# Tuning a nanobody against a Rhodospirillales response regulator

The target is a response regulator from Rhodospirillales, possibly a single domain of the full protein. The binder is a nanobody of 115 residues, numbered straight along its chain rather than by an antibody scheme.

Target sequence: MIDAPVKRVLVIDDDQGFRDFARDAALSQGWAVETAANGQGGCTAFTRFKPDVVVLDIVMPEMDGFEVLRWFAQSGAVAKFIVLTGYNPDYANAAEKLGGAMGLNQVQMLTKPVRLATLVAAIAG

Starting nanobody: QVQLQESGGGLVQPGGSLRLSCAASGSVSGIILTGWYRQPPGKQREWVATILRDGFTVYADSVKGRFAISRDNAKNTVYLQMNDLKPEDTAVYYCNALTRKSGSWGQGTQVTVSS

Backbone model:
């Protein structure tokens, strides 16, 4: 398979440090990457960029990640969703259950801080 | 910090109905979603239904069409209307409210469906 399509990764997170970290990680793997600093920007970028994988921080100031997940589900989004949370397993569990119940087929939770290798493996898998 | 109080549980026959209430107090403006969970005897707690801040509702497959979650913002109360109850719905029902930073749980209310 010498002609595999390039993986397309959208990163939605209000933290510039994390966006830069995730961009560098994706570029190191030869993946196409776009970033967005908030939920609204992320929804707009999704439509334009058409990612295979969305990395989404659930805790954001304006449009929280649950509202973003709902938008993706209602829009018929077909992508893998990696949802980041900074703590509390109840939060992670809620995001996974809601994503699945709203019809998103691939939702995986990761806890911040996340290691480079862990993030790369989640995106690749 | 959000405090939650469930009520409305009880004993009901199969096919019957109950309405559970979850009254919230404290820092209620920070709630982004409220959910109902249940713990059947001898089993792990399981998710039942959630209502988002904008009113969107999501249900577990096992309760779709029988249960309805709703909210009265003036009373800071979330309801779970349970219709066509079955013995497998027997459980302690808990409400949970999530904010950006934390989650709060109520103390639970017992629902028993038995002939």
């Amino acid at each position: 398979m010498i002609d595999a399509p390039v993986k397309r990764v959208l990163v939605i997170d209000d933290d510039q440090g994390f966006r830069d970290f995730a961009r560098d990680a994706a570029l190191s793997q030869g993946w196409a990457v776009e970033t967005a600093a908030n939920g609204q920007g992320g929804c707009t970028a999704f439509t334009r960029f058409k990612p295979d994988v969305v990395v989404l921080d659930i805790v954001m100031p304006e449009m929280d990640g649950f509202e973003v997940l709902r938008w993706f589900a209602q829009s018929g989004a077909v992508a893998k969703f990696i949802v980041l949370t900074g703590y509390n397993p109840d939060y992670a569990n809620a995001a996974e259950k809601l994503g699945g119940a709203m019809g998103l087929n691939q939702v995986q939770m990761l806890t911040k801080p996340v290691r480079l290798a862990t993030l790369v493996a989640a995106i690749a898998g | 910090q959000v405090q939650l109080q469930e009520s409305g549980g009880g004993l009901v026959q199969p096919g019957g109905s109950l309405r559970l209430s979850c009254a919230a107090s404290g820092s209620v403006s920070g709630i982004i979603l409220t959910g109902w969970y249940r713990q059947p005897p001898g089993k792990q707690r399981e998710w039942v239904a959630t209502i988002l801040r904008d009113g969107f509702t999501v249900y577990a497959d096992s309760v779709k069409g029988r249960f309805a979650i709703s909210r009265d913002n003036a009373k800071n109360t979330v309801y779970l209307q349970m219709n066509d109850l079955k013995p497998e719905d027997t459980a302690v029902y808990y409400c949970n409210a999530l904010t950006r930073k934390s989650g709060s749980w109520g103390q639970g209310t017992q629902v028993t469906v038995s002939s």

The site on the target spans two stretches, V59 to Q74 and N88 to M102, each with loop and helical parts. Both chains have an L98, so watch which one is meant.

All structures and binding effects here are computed, not measured, and may be mistaken. Each candidate makes one swap in the reference, the best design so far. We begin with the starting nanobody, which the prediction cannot place reliably on the target.

## K101R

Problem: What does K101R, in CDR3, do to target engagement?

Solution: Probably nothing, by the prediction. Arginine keeps lysine's positive charge, and the binder's placement is uncertain with either. The starting design remains the reference.

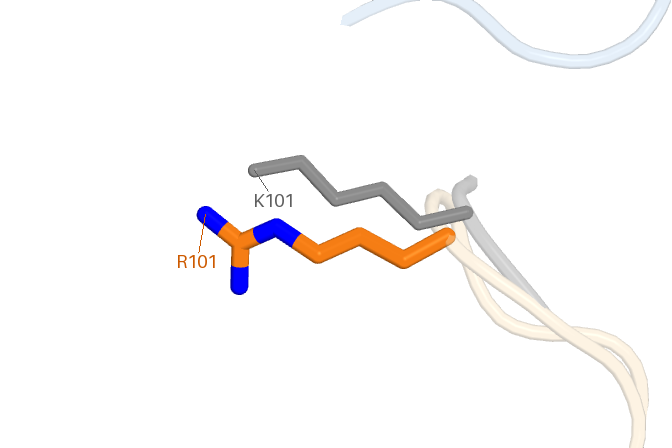
K101R with the old binder laid onto the new pose, the old side chain gray and the new one orange; target residues, blue in these close-ups, are too distant to appear. Only one of the repeated predictions is pictured each time, with dashes for its possible hydrogen bonds; a bond that most other predictions lack is treated as absent in the text.

## T57P

Problem: Is there any binding benefit from T57P, in CDR2?

Solution: Yes, a predicted benefit. The binder now settles into a credible pose, although P57 makes no lasting contact with the target. Proline restricts the backbone, so it may help indirectly by holding CDR2 in a useful shape. T57P joins the reference.

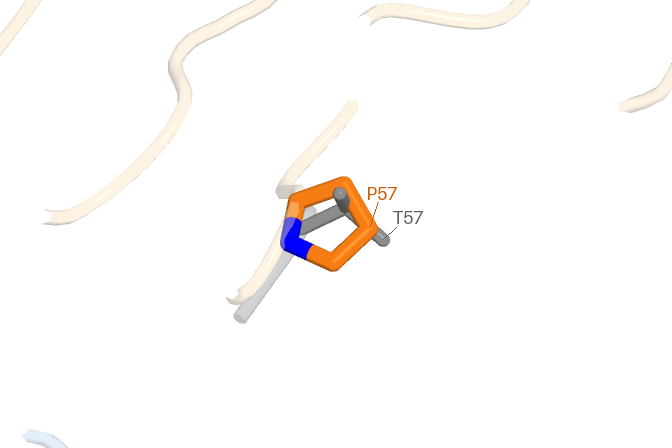
T57P, with no target residue close enough to draw.

## G30S

Problem: Would ordering G30S give me a better binder than I have now?

Solution: No, the prediction is an equivalent binder. Neither glycine nor serine at this CDR1 position touches the target consistently, so the added hydroxyl has no obvious partner. We keep G30.

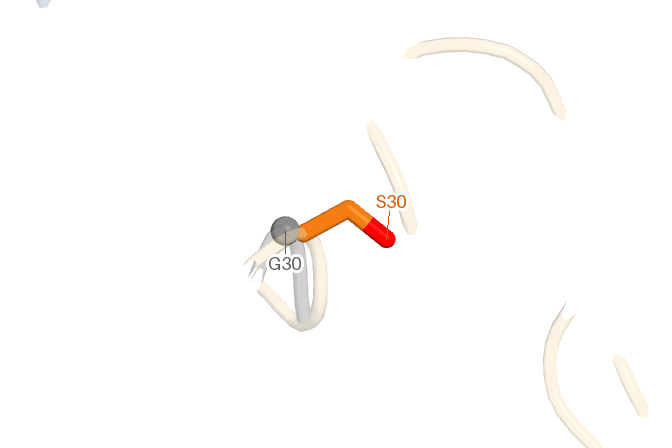
G30S, with no target residue within drawing range.

## T99I

Problem: Does the T99I variant bind less or more avidly than the reference?

Solution: Less avidly, in the model. This CDR3 position keeps its backbone hydrogen bond to target Y91. Elsewhere, binder L33 loses touch with target L98, and hydrogen bonds vanish from binder Y37 to target N93 and from binder R100 to target P61's backbone. The larger, nonpolar isoleucine may shift the loop. T99 stays.

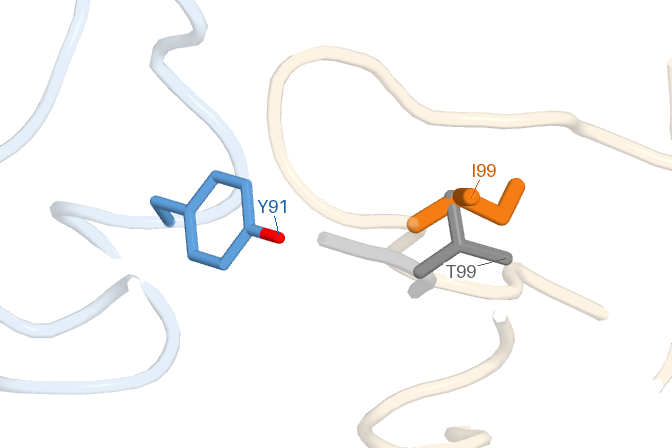
T99I beside target Y91.

## N96K

Problem: Predict the consequence of N96K for target engagement.

Solution: Probably no change in modelled engagement. Asparagine, at the base of CDR3, only grazes target D90, while lysine lies against it and forms a salt bridge. However, binder Y37 loses its bond to target N93 and binder R100 leaves target P61, which may offset the gain. The reference is unchanged.

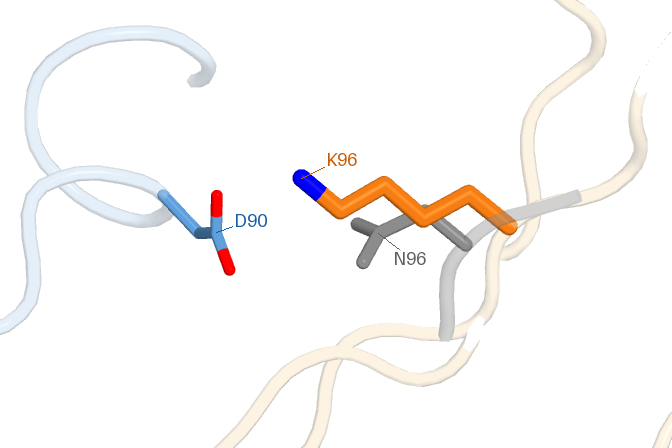
N96K beside target D90.

## L52R

Problem: Does L52R bring any binding benefit?

Solution: None. It is a large predicted liability. Leucine in CDR2 rests against target R70, and with arginine the binder can no longer be placed with confidence. A positive charge beside another arginine is a plausible cause. The swap is dropped.

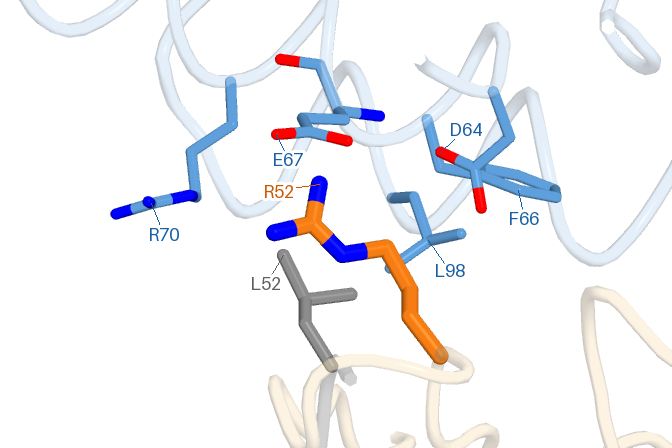
L52R with target D64, F66, E67, R70 and L98.

## D54Y

Problem: Would I get a better binder by ordering D54Y?

Solution: No, one predicted to be about equal. This CDR2 swap trades a salt bridge with target R70 for ring contact with target E67, and binder R100 loses its hydrogen bond to target P61's backbone. The salt bridge appears replaceable, but D54 stays.

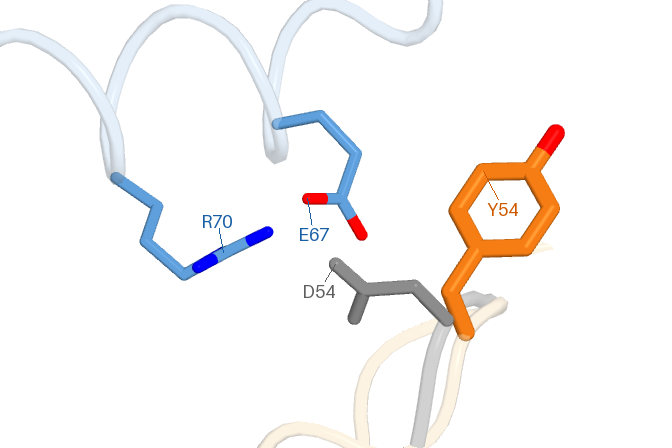
D54Y with target E67 and R70.

## R53S

Problem: Is binding less or more avid with R53S?

Solution: Equally avid, as computed. Arginine in CDR2 forms a salt bridge with target D64, whereas serine hydrogen-bonds to target D64 and E67. These acidic residues seem about as well served by a hydroxyl as by a charge. The reference keeps R53.

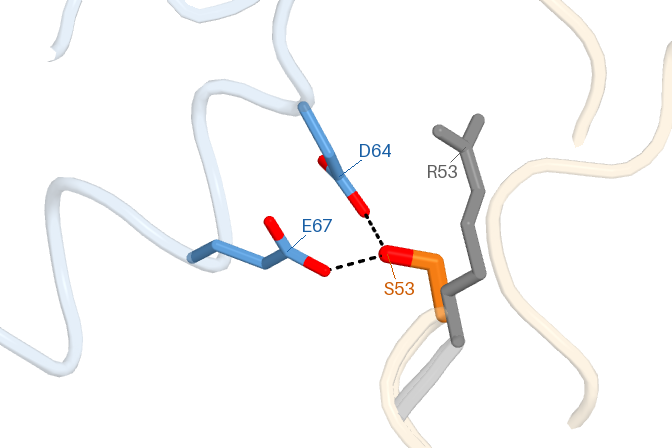
R53S with target D64 and E67.

## L33Y

Problem: What consequence does L33Y have for engagement?

Solution: Probably weaker engagement, the model says. Leucine in CDR1 nestles against target F66 and L98, and with tyrosine the pose becomes uncertain. This hydrophobic spot may be particular about shape, leaving little room for a rigid ring and its hydroxyl. L33 stays.

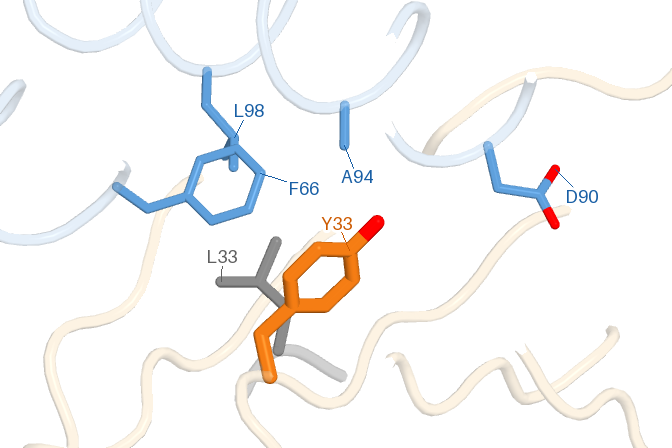
L33Y with target F66, D90, A94 and L98.

## Y59E

Problem: Any binding benefit from Y59E?

Solution: No benefit and no harm are predicted. Tyrosine in CDR2 just brushes target A101, and glutamate finds no regular partner. Binder Y37 and R100 lose their contacts with target N93 and P61, respectively, at no apparent cost. The swap is not adopted.

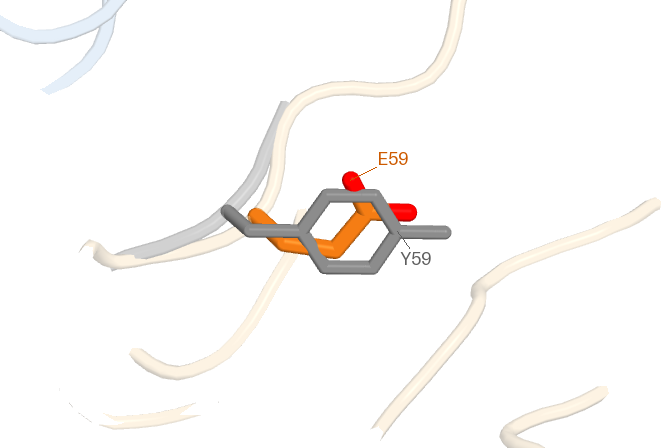
Y59E, with no target residue near enough to show.

## F56R

Problem: Would ordering F56R improve on my current binder?

Solution: No, it is predicted to be a much worse binder. The CDR2 phenylalanine lies against target R70, a favorable pairing of aromatic ring and cation. With arginine there is no dependable pose. As with L52R, repulsion from target R70 is a reasonable suspect. We keep F56.

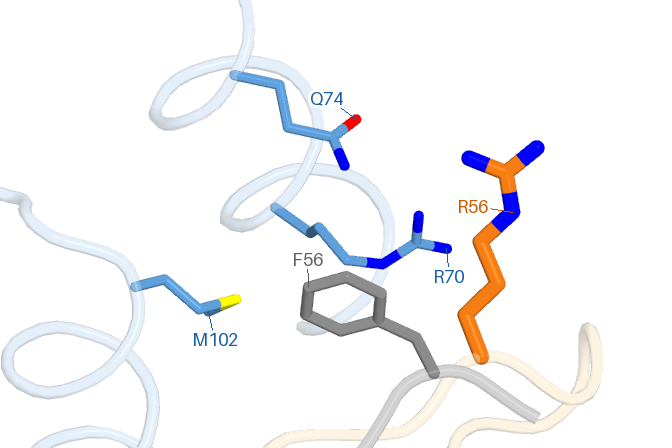
F56R with target R70, Q74 and M102.

## L33M

Problem: Does the L33M variant bind less or more avidly than the reference?

Solution: Less avidly, by prediction. Methionine still touches target F66 and L98, and binder I32 gains contact with target Y91, while binder Y37 loses its bond to target N93. Those changes do not clearly explain the decline. Taken with L33Y, it suggests that leucine's compact, branched shape fits best here, and L33 remains.

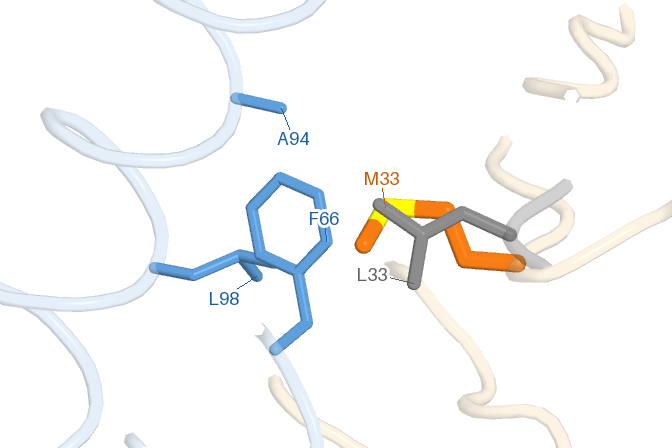
L33M with target F66, A94 and L98.

## T50V

Problem: Predict how T50V affects target engagement.

Solution: Engagement is expected to weaken. Both residues touch target L98 from CDR2, but valine replaces a hydroxyl with a methyl. Binder L98 and W105 lose their contacts with target D90, and binder Y37 its bond to target N93. The hydroxyl may help position the binder, though the local contact does not show how. T50 stays.

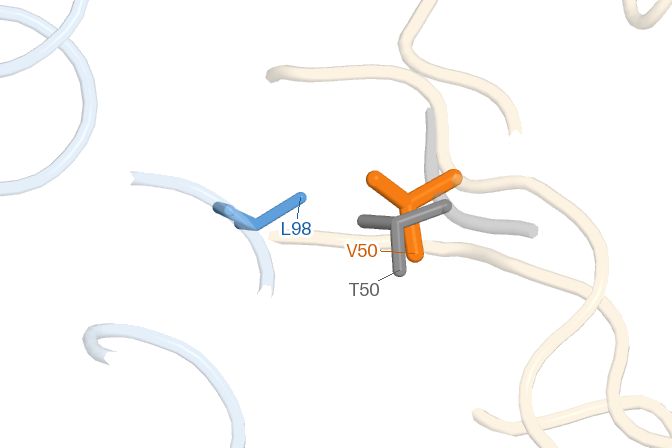
T50V beside target L98.

## G103S

Problem: Is there a binding benefit from G103S?

Solution: Yes, a large predicted benefit. Glycine in CDR3 merely skims target N88 and D90. Serine sits against D90 and hydrogen-bonds to it, and binder S102 gains a backbone hydrogen bond to target Y91. A small hydroxyl suits a carboxylate, and replacing glycine may also steady the loop. Binder Y37's bond to target N93 is lost again, so it seems dispensable. The reference becomes T57P+G103S.

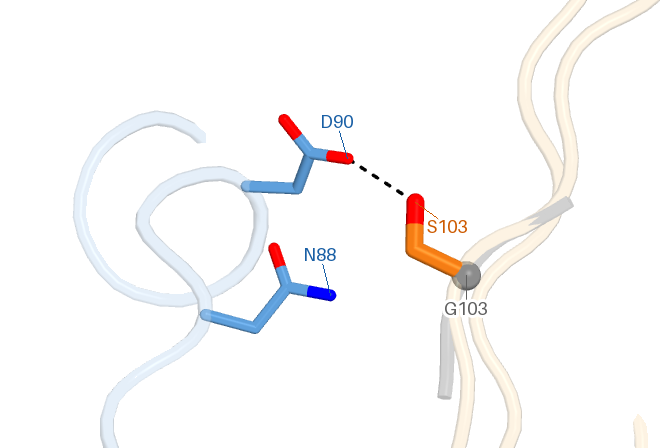
G103S with target N88 and D90.

## V58Y

Problem: Would ordering V58Y get me a better binder?

Solution: No, an equivalent one in the model. Valine in CDR2 touches target L98 and M102, and tyrosine additionally reaches target R70 and A101. Meanwhile, binder L98 loses target F66, and binder R100 loses hydrogen bonds to the backbone of target M60 and P61. Gains and losses may cancel. We keep V58.

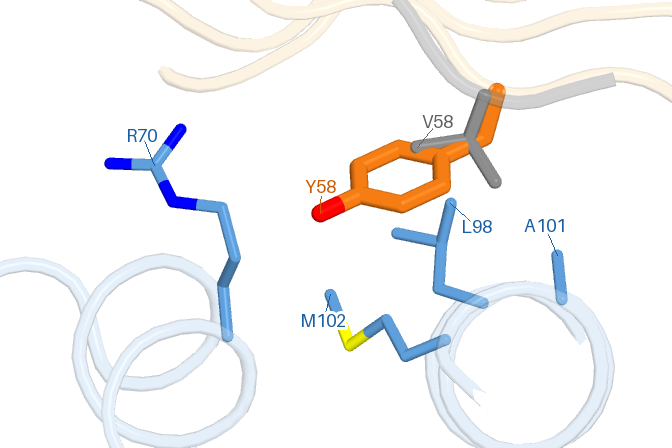
V58Y with target R70, L98, A101 and M102.

## L98V

Problem: Is the binder's L98V variant less or more avid than the reference?

Solution: Far less avid, as predicted. The CDR3 leucine spans target F66, D90 and Y91, while the shorter valine reaches only Y91. Binder T99 and S102 lose their backbone bonds to target Y91, with S102 switching to target N88, and binder R100 loses its bond to target P61. Leucine's reach seems to anchor the loop, and it stays.

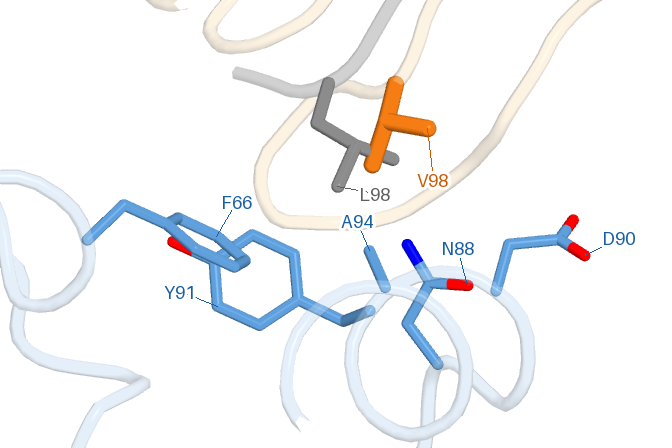
Binder L98V with target F66, N88, D90, Y91 and A94.

## S102K

Problem: What does S102K do to target engagement?

Solution: It probably weakens it, according to the model. Serine's backbone hydrogen bond to target Y91 gives way to a glancing contact between lysine and target N88. Binder T99 shifts its backbone bond from target Y91 to N88, binder I32 moves from target D64 to Y91, and binder W105 loses its bond to target D90. The long, charged side chain may push CDR3 out of position. S102 is retained.

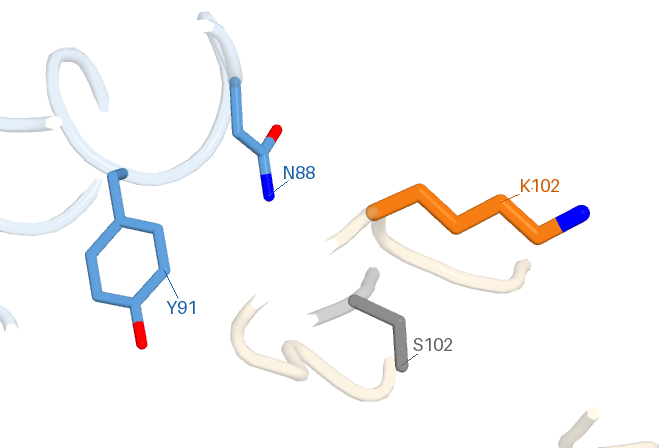
S102K with target N88 and Y91.

## L52Y

Problem: Any binding benefit from L52Y?

Solution: Yes, a benefit is predicted. Where leucine touches target R70, tyrosine fits against target F66, E67, R70 and L98 and hydrogen-bonds to F66's backbone. Binder R100 loses its contacts with target V59, M60 and P61, yet the candidate comes out ahead. Set beside L52R, this suggests the position has room for a large side chain if it is uncharged. L52Y joins the reference.

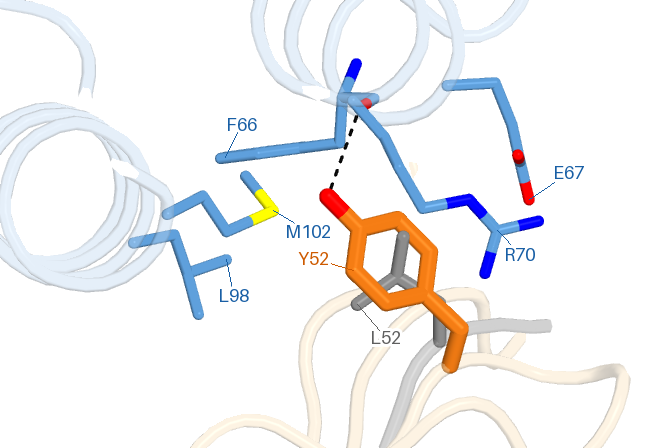
L52Y with target F66, E67, R70, L98 and M102.

## The resulting design

The best design overall is L52Y+T57P+G103S. It is predicted to bind far better than the start, with a confidently modelled interface.

Final sequence: QVQLQESGGGLVQPGGSLRLSCAASGSVSGIILTGWYRQPPGKQREWVATIYRDGFPVYADSVKGRFAISRDNAKNTVYLQMNDLKPEDTAVYYCNALTRKSSSWGQGTQVTVSS

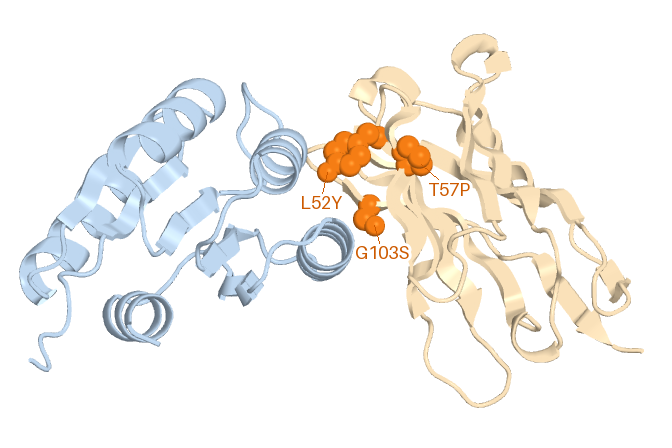
The whole final complex, with the target pale blue, the binder pale orange and the side chains that differ from the start as orange spheres.

## What this target wants

The predictions favor close-fitting hydrophobic cover over target F66, Y91 and L98. Leucine does best among the residues tried at binder positions 33 and 98. Binder T50, V58 and the untested I32 and W47 complete the cover, which extends to target K97, A101 and M102.

Around target R70, they favor aromatic rings at binder positions 52 and 56, with Y52 also bonding to the target backbone. Proline at binder position 57 seems to support this loop indirectly.

At target D90 and Y91, they favor small polar residues in CDR3. Binder S103 hydrogen-bonds to D90, as does framework W105, while binder T99 and S102 hold Y91 through backbone bonds.

The swaps to avoid in these models are arginine at binder position 52 or 56, tyrosine or methionine at 33, a shorter side chain at 98, lysine at 102, and nonpolar replacements for T50 or T99. Salt bridges seem to matter less than fit, since adding one at binder position 96 or giving one up at 53 or 54 leaves predicted binding about the same.